Side-chain substitutions in a minibinder against UPF0235 protein DES72_00360

The site on UPF0235 protein DES72_00360, from Pseudomonadota, poses a mixed chemical problem. Small nonpolar residues lie among loops and positively charged side chains, so a binder must cover greasy surface while accommodating polar groups that would otherwise face water. All structures here are computed, and every binding outcome is inferred from them without any measurement.

The target sequence, which may be one domain of the protein, is: MSSLCLRPGRVKQPLWDNVWYRWIERDLELKLRVIPRSGRTEYGPVRGARLVVRVSGAPVDGKANAGLLKFLATSFACSRGSVTLVSGERSREKLVRIASPVVIPPVLRRGLKHLGG

The starting binder, a 69-residue design with three helices, is: SPREALREAADRVRDLMERGELSDETQERIARSFRRIVEEHPDGYDDGDMSEEVARLQARDLRRALAAQ

A model of the two together, with the target as the first chain:
């Protein structure tokens, strides 16, 4: 029954802290939580394994989704066509994919550095 | 092709970034260049179809930034 446990402390799971994003080959996927009806569109903190993004409109409107994707494209310095809404078109919990980003917004680099460090 | 050149240059930038060998100044220069290119070529992008001119310009600027580092 009891086994010679190699190292109980080696079961730590840093993956939990990195759930809000992942790389799929060269593409970056982001799990977002959208907070609508803010004064301006901006990044917020990571909460519950999702990156908060505040938006100025309602997140279930097609114009609001387009505005979010444009904000992400500008922020990552990439084309609008590089940013795809993967899921959550009518939800505040969205999955977005950015094709082969080269530029990472400075505010997000801090989060990545904390998780990778 | 311009898209292949861009992909190759971007892979080099990403590799340096992952190794901590890409300065913040170089990253910001790249970001500024890419934003300018996107702004100057509004018809150069659509859903999933980057123009070869935009790809050429971005590849050029990535290579210049790497050479200057």
């Amino acid at each position: 029954m009891s086994s010679l446990c190699l190292r109980p402390g080696r079961v730590k799971q840093p993956l939990w802290d990195n759930v809000w994003y992942r790389w799929i080959e060269r593409d970056l996927e982001l799990k977002l939580r959208v907070i609508p009806r803010s004064g301006r569109t901006e990044y917020g903190p990571v909460r519950g394994a999702r990156l908060v993004v505040r938006v100025s409109g309602a997140p279930v409107d097609g114009k609001a989704n387009a505005g979010l994707l444009k904000f992400l494209a500008t922020s990552f310095a990439c084309s609008r066509g590089s940013v795809t809404l993967v899921s959550g078109e009518r939800s505040r919990e969205k999955l977005v994919r950015i094709a082969s980003p080269v530029v990472i917004p400075p505010v997000l680099r801090r989060g990545l550095k904390h998780l990778g460090g | 092709s311009p898209r292949e050149a861009l992909r190759e240059a971007a892979d080099r930038v990403r590799d340096l970034m992952e190794r901590g060998e890409l300065s913040d100044e170089t990253q910001e220069r790249i970001a500024r260049s890419f934003r300018r290119i996107v702004e100057e070529h509004p018809d150069g992008y659509d859903d999933g179809d980057m123009s070869e001119e935009v790809a050429r310009l971005q590849a050029r600027d990535l290579r210049r930034a790497l050479a200057a580092q």

Initially, the binder's first helix lies against target R26, P101 and V102. The second reaches target A77, C78, V103 and R109, the following loop meets S79, and the third helix also touches V102. Each variant is made from and compared with the baseline, meaning the best design up to that point.

The first variant combines D to S at position 11, Q to P at position 27 and R to Q at position 35. Binder D11 forms a salt bridge with target R26, Q27 hydrogen-bonds to target R109, and R35 grazes target T74 and A77. According to the prediction, this variant binds far worse than the baseline. It has no reliable placement on the target. Serine removes a charge pair and proline can distort a helix, but the individual effects cannot be separated.

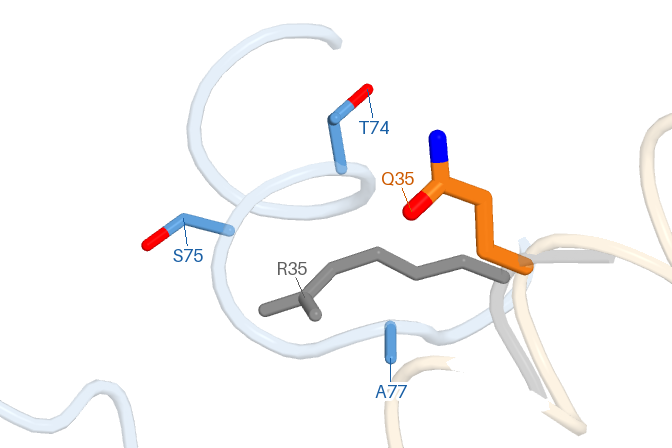
R to Q at position 35 near target T74, S75 and A77, overlaid on the earlier pose, with the old side chain gray, the new one orange and target residues blue. These views use one predicted model apiece and draw its polar contacts as dashes; a bond that most other predictions lack is treated as absent in the text.

The next substitution is A to L at position 10, where the first-helix alanine only brushes target V102. With leucine engineered in, the target is expected to find the binder a far looser partner. No dependable complex emerges. The larger side chain may crowd the approach to V102.

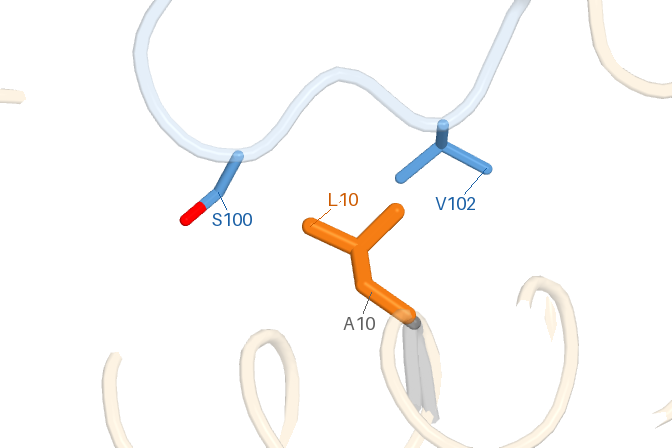
A to L at position 10, overlaid on the earlier pose beside target S100 and V102.

A to M at position 10 replaces the same lightly contacting alanine with a flexible, unbranched side chain. In the model, this seems to hurt binding severely. The placement is again uncertain, suggesting that added bulk, whether branched or not, is unwelcome here. The starting design remains the baseline.

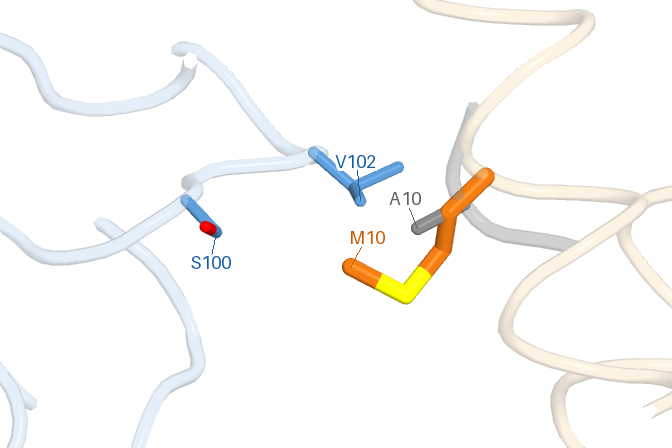
A to M at position 10 beside target S100 and V102.

Another variant combines D to E at position 11, R to E at position 14 and E to D at position 28. Binder D11 pairs with target R26, while R14 lies against that arginine despite their like charges and hydrogen-bonds to the target's P101 backbone. E28 has no persistent partner. The prediction has this variant binding far worse than the baseline, with no trustworthy pose. Glutamate cannot donate the hydrogen bond that R14 supplies, which may matter, although no single substitution can be blamed.

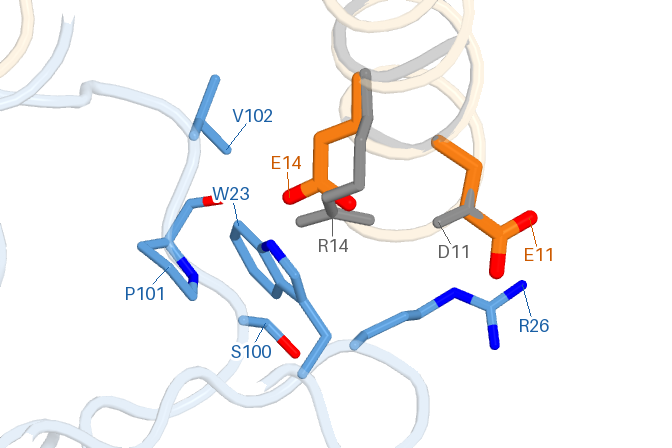
R to E at position 14 and D to E at position 11, overlaid on the earlier pose near target W23, R26, S100, P101 and V102.

M to F at position 50, Q to V at position 58 and L to F at position 62 come next, together. Binder M50, in the loop, and Q58, in the third helix, make no lasting target contact, whereas L62 rests against target V102. With these substitutions, the target is predicted to find the binder a far tighter partner, and all three enter the baseline.

F50 now lies against target S79, F62 keeps the V102 contact, and V58 remains unengaged. The binder shifts, bringing R14 against target S100 and P101, with a hydrogen bond to the S100 backbone. The salt bridge from binder D11 to R26 disappears, as do contacts from A31 to V103 and F34 to V102. The aromatic rings may support a better overall fit, but the gain belongs to the combination.

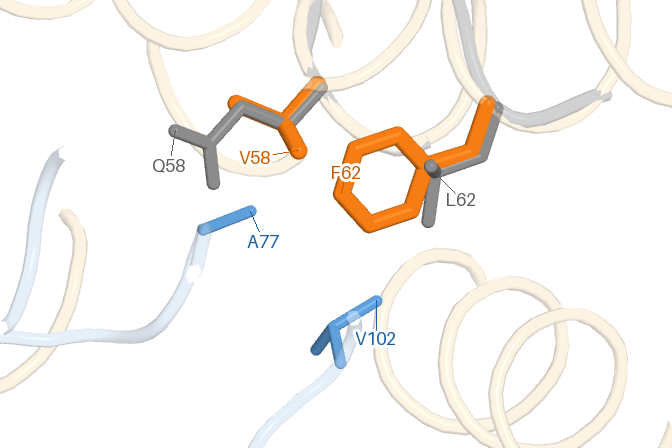
L to F at position 62 and Q to V at position 58 near target A77 and V102, with the earlier binder overlaid on the variant's pose.

Y to K at position 45 changes a loop tyrosine that lies against target S79 and R80. This is computed to hurt binding. The lysine makes no sustained contact with the target. It probably cannot replace the ring's broad surface, and its positive charge is a poor match for R80.

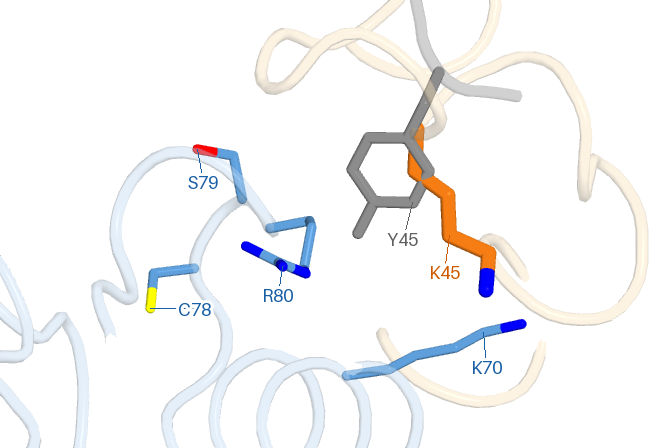
Y to K at position 45 near target K70, C78, S79 and R80.

F to A at position 34 shortens a second-helix side chain that covers target T74, A77 and C78. According to the prediction, the variant binds far worse than the baseline. The model cannot place it with confidence. A methyl group presumably leaves bare much of the surface that the ring buries.

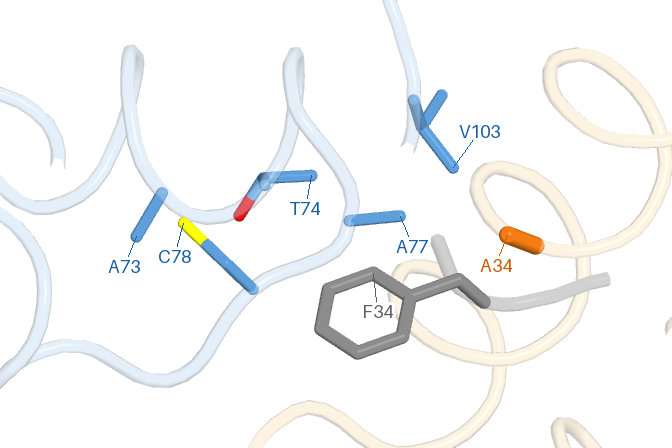
F to A at position 34 among target A73, T74, A77, C78 and V103.

F to Y at position 62 adds a hydroxyl to the ring that touches target V102. With this substitution, the target is expected to find the binder a looser partner. Tyrosine retains the V102 contact and hydrogen-bonds to the target's A77 backbone, but binder R35 loses touch with target T74. The new bond may not repay the cost of removing the hydroxyl from water and fitting it in.

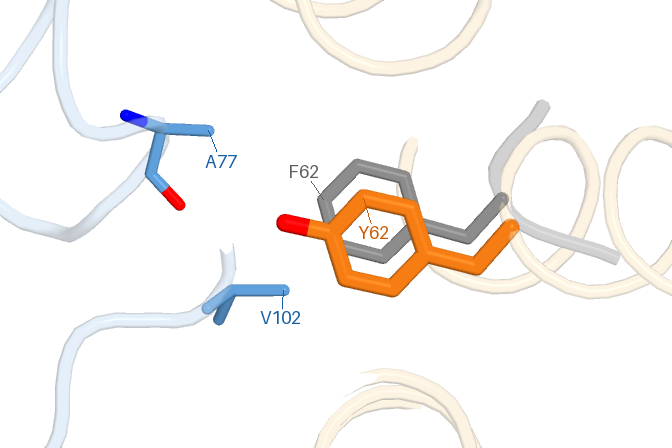
F to Y at position 62 beside target A77 and V102.

The following variant combines R to A at position 14, D to L at position 15 and F to M at position 34. Binder R14 spans target R26 and S100 through V102 and bonds to the S100 backbone. D15 forms a salt bridge with R26, and F34 covers T74, A77 and C78. In the model, the combination seems to hurt binding badly, leaving no credible pose. A hydrogen-bond donor, a charge pair and an aromatic ring are removed together, so their shares in the loss are unknown.

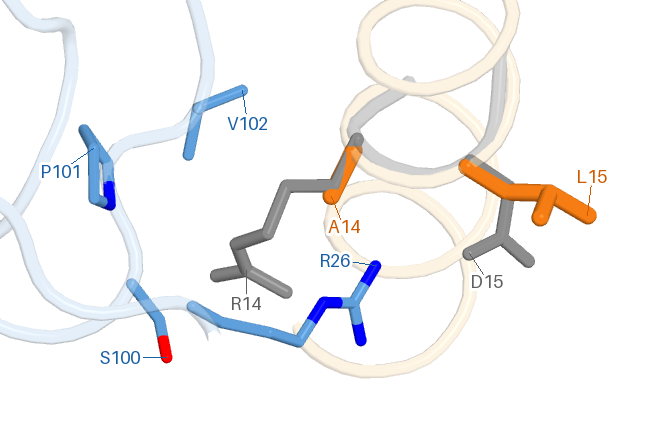
R to A at position 14 and D to L at position 15, overlaid on the earlier pose near target R26, S100, P101 and V102.

M to Y at position 17 replaces a first-helix methionine that touches target V102, V103, I104 and H114. Predicted binding is far worse than for the baseline. No convincing arrangement is found, possibly because a wide, rigid ring cannot follow the path that a flexible chain takes along this loop.

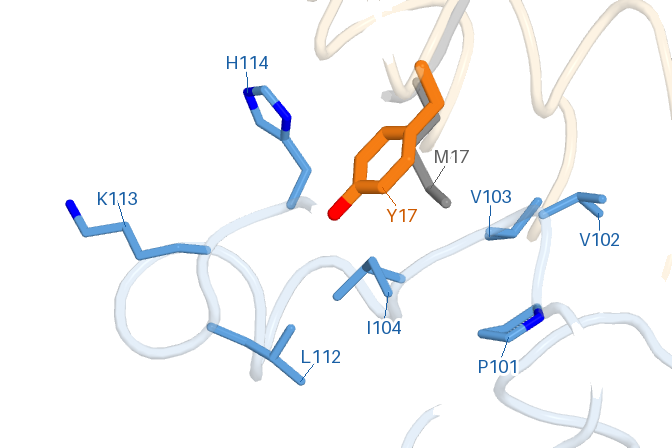
M to Y at position 17 near target P101 through I104 and L112 through H114.

E to D at position 28 is now tested alone, shortening a second-helix glutamate that only skims target R109. With aspartate in place, the target is predicted to find the binder a tighter partner, and the variant becomes the baseline. D28 forms a salt bridge with R109, and neighboring Q27 gains a hydrogen bond to the target's I104 backbone, although R14 loses contact with P101. The shorter side chain probably holds its charge at a more useful position. The earlier three-substitution variant, made from the starting design, gave no sign of this benefit.

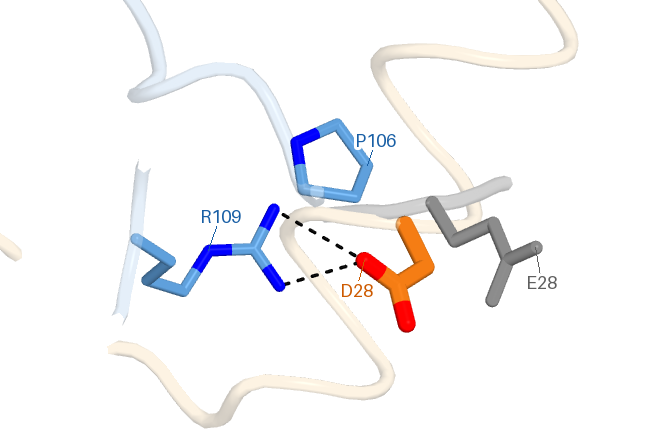
E to D at position 28 beside target P106 and R109.

A to M at position 10 is revisited on this baseline, where alanine still makes only slight contact with target V102. The substitution is computed to hurt binding, though less severely than before. Methionine does settle against V102, but binder R14 and F62 both lose that residue. Q27 also loses its bond to the I104 backbone, and R14 moves close to the like charge of target R26. The added bulk appears to displace existing contacts, consistent with both earlier enlargements here.

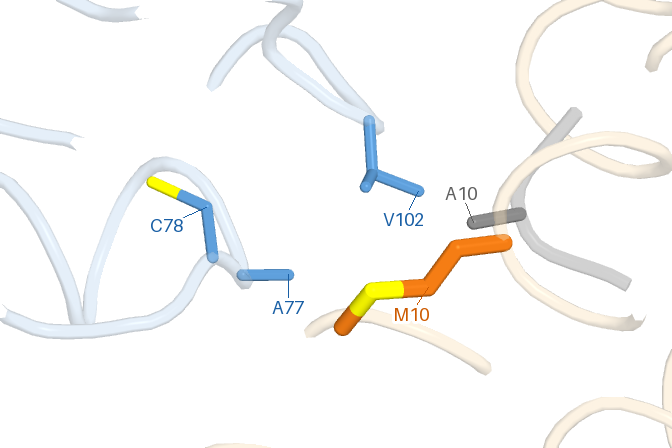
A to M at position 10 near target A77, C78 and V102.

F to L at position 34 puts an aliphatic side chain in place of the ring over target T74, A77 and C78. According to the prediction, this variant binds far worse than the baseline. Its position on the target is unresolved. Taken with the alanine result, this suggests that nonpolar character is insufficient and that the ring's size and flat shape matter.

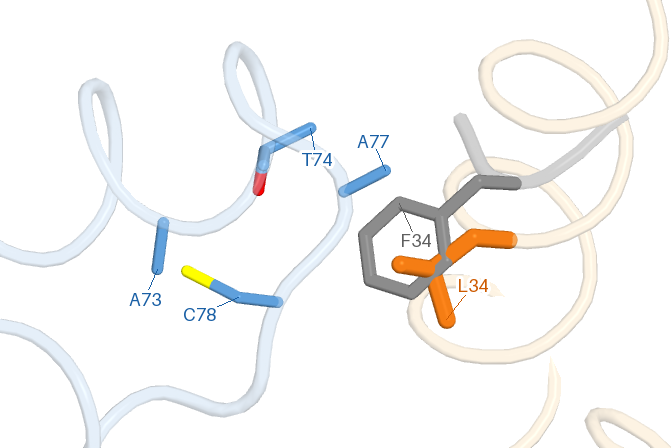
F to L at position 34 among target A73, T74, A77 and C78.

F to K at position 62 exchanges the ring against target V102 for a charged chain. With lysine engineered in, the target is expected to find the binder a far looser partner. The binder adopts a different pose, in which K62 has no stable target contact. As with tyrosine, a polar group seems ill suited to this nonpolar spot, and a full charge is likely costlier to bury.

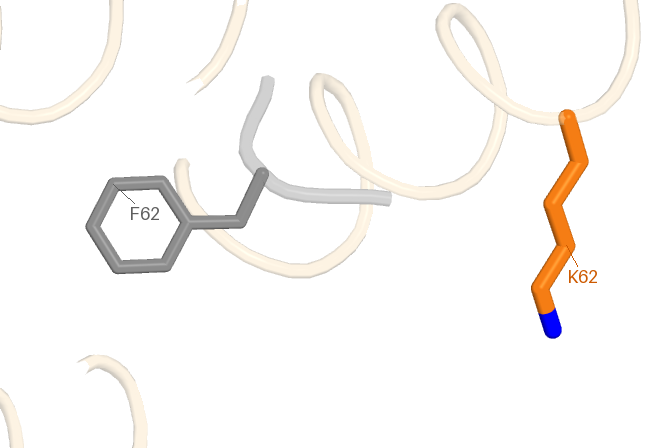
K in place of F at position 62, with the earlier binder overlaid on the variant's pose and no target residue close enough to draw.

Q to R at position 27 alters a glutamine that touches target V103 and hydrogen-bonds to both R109 and the I104 backbone. In the model, this seems to hurt binding. Arginine keeps the V103 contact but makes neither hydrogen bond, and it brings a positive charge near R109. Binder R14 also leaves V102 and approaches target R26. The lost bonds and the repulsion plausibly explain the decline.

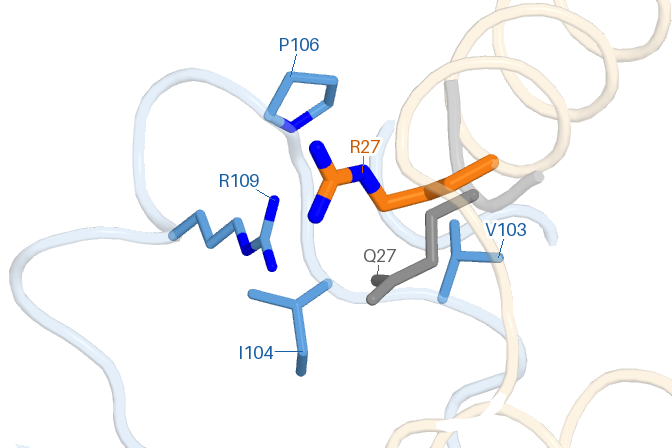
Q to R at position 27 near target V103, I104, P106 and R109.

M to R at position 17 replaces the methionine lying along target V102, V103, I104 and H114. The prediction has this variant binding better than the baseline, and the substitution is kept. R17 stays against I104 and hydrogen-bonds to the backbone of target P101 and V102. Binder D28 gains contact with P106, and Y45 with K70. Meanwhile Q27 loses its bond to R109, F50 loses contact with C78, and R14 sits near the like charge of R26. Arginine probably succeeds where tyrosine does not because it retains a flexible stem while adding donors for backbone carbonyls.

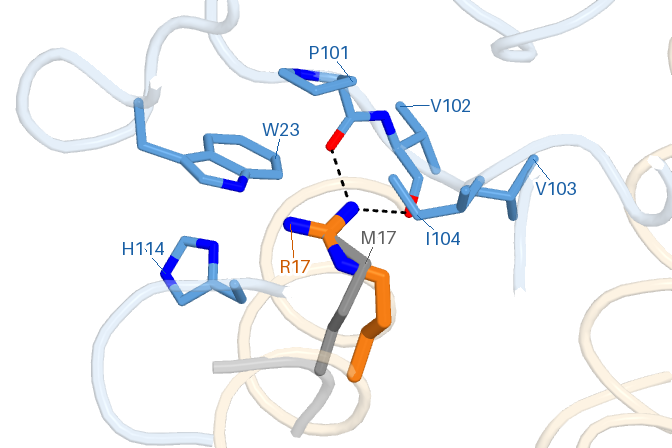
M to R at position 17 near target W23, P101 through I104 and H114.

This variant is the best design overall, with a confidently modelled interface and far better predicted binding than the start. It carries R17, D28, F50, V58 and F62, and its sequence is: SPREALREAADRVRDLRERGELSDETQDRIARSFRRIVEEHPDGYDDGDFSEEVARLVARDFRRALAAQ

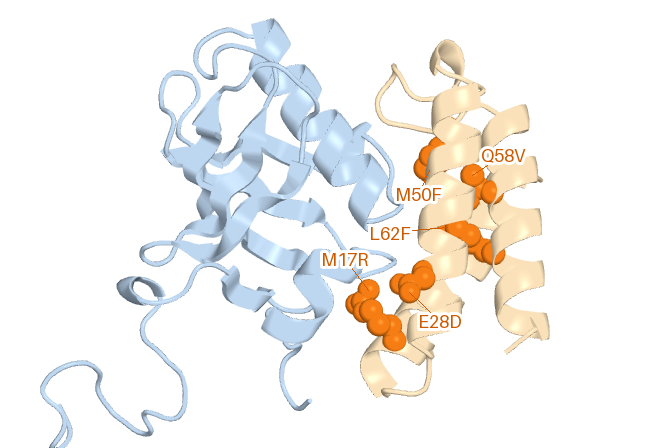
The whole final complex, with the target pale blue, the binder pale orange and the side chains that differ from the start shown as orange spheres.

The predictions favor a binder that combines aromatic cover with well-placed polar groups. Binder F34 covers target T74, A77 and C78, Y45 lies along C78 through R80, and F62 joins V13 against V102. F50 adds contact with S79, although neither it nor V58 is tested alone. Along the target's S100 to I104 stretch, the favored side chains bond to the backbone: arginine at binder positions 14 and 17 and glutamine at 27, with the evidence for R14 coming from contacts and combined substitutions. Acidic residues meet the target's arginines, with binder D15 and E18 at R26, and D24 and D28 at R109. Of these, only D28 is supported by a single substitution.

The predictions disfavor enlarging alanine 10, placing tyrosine at 17, shrinking the ring at 34, adding a hydroxyl or charge at 62, and introducing positive charge at 27 or 45. A new contact is favored only when its benefit appears to outweigh the contacts it disturbs.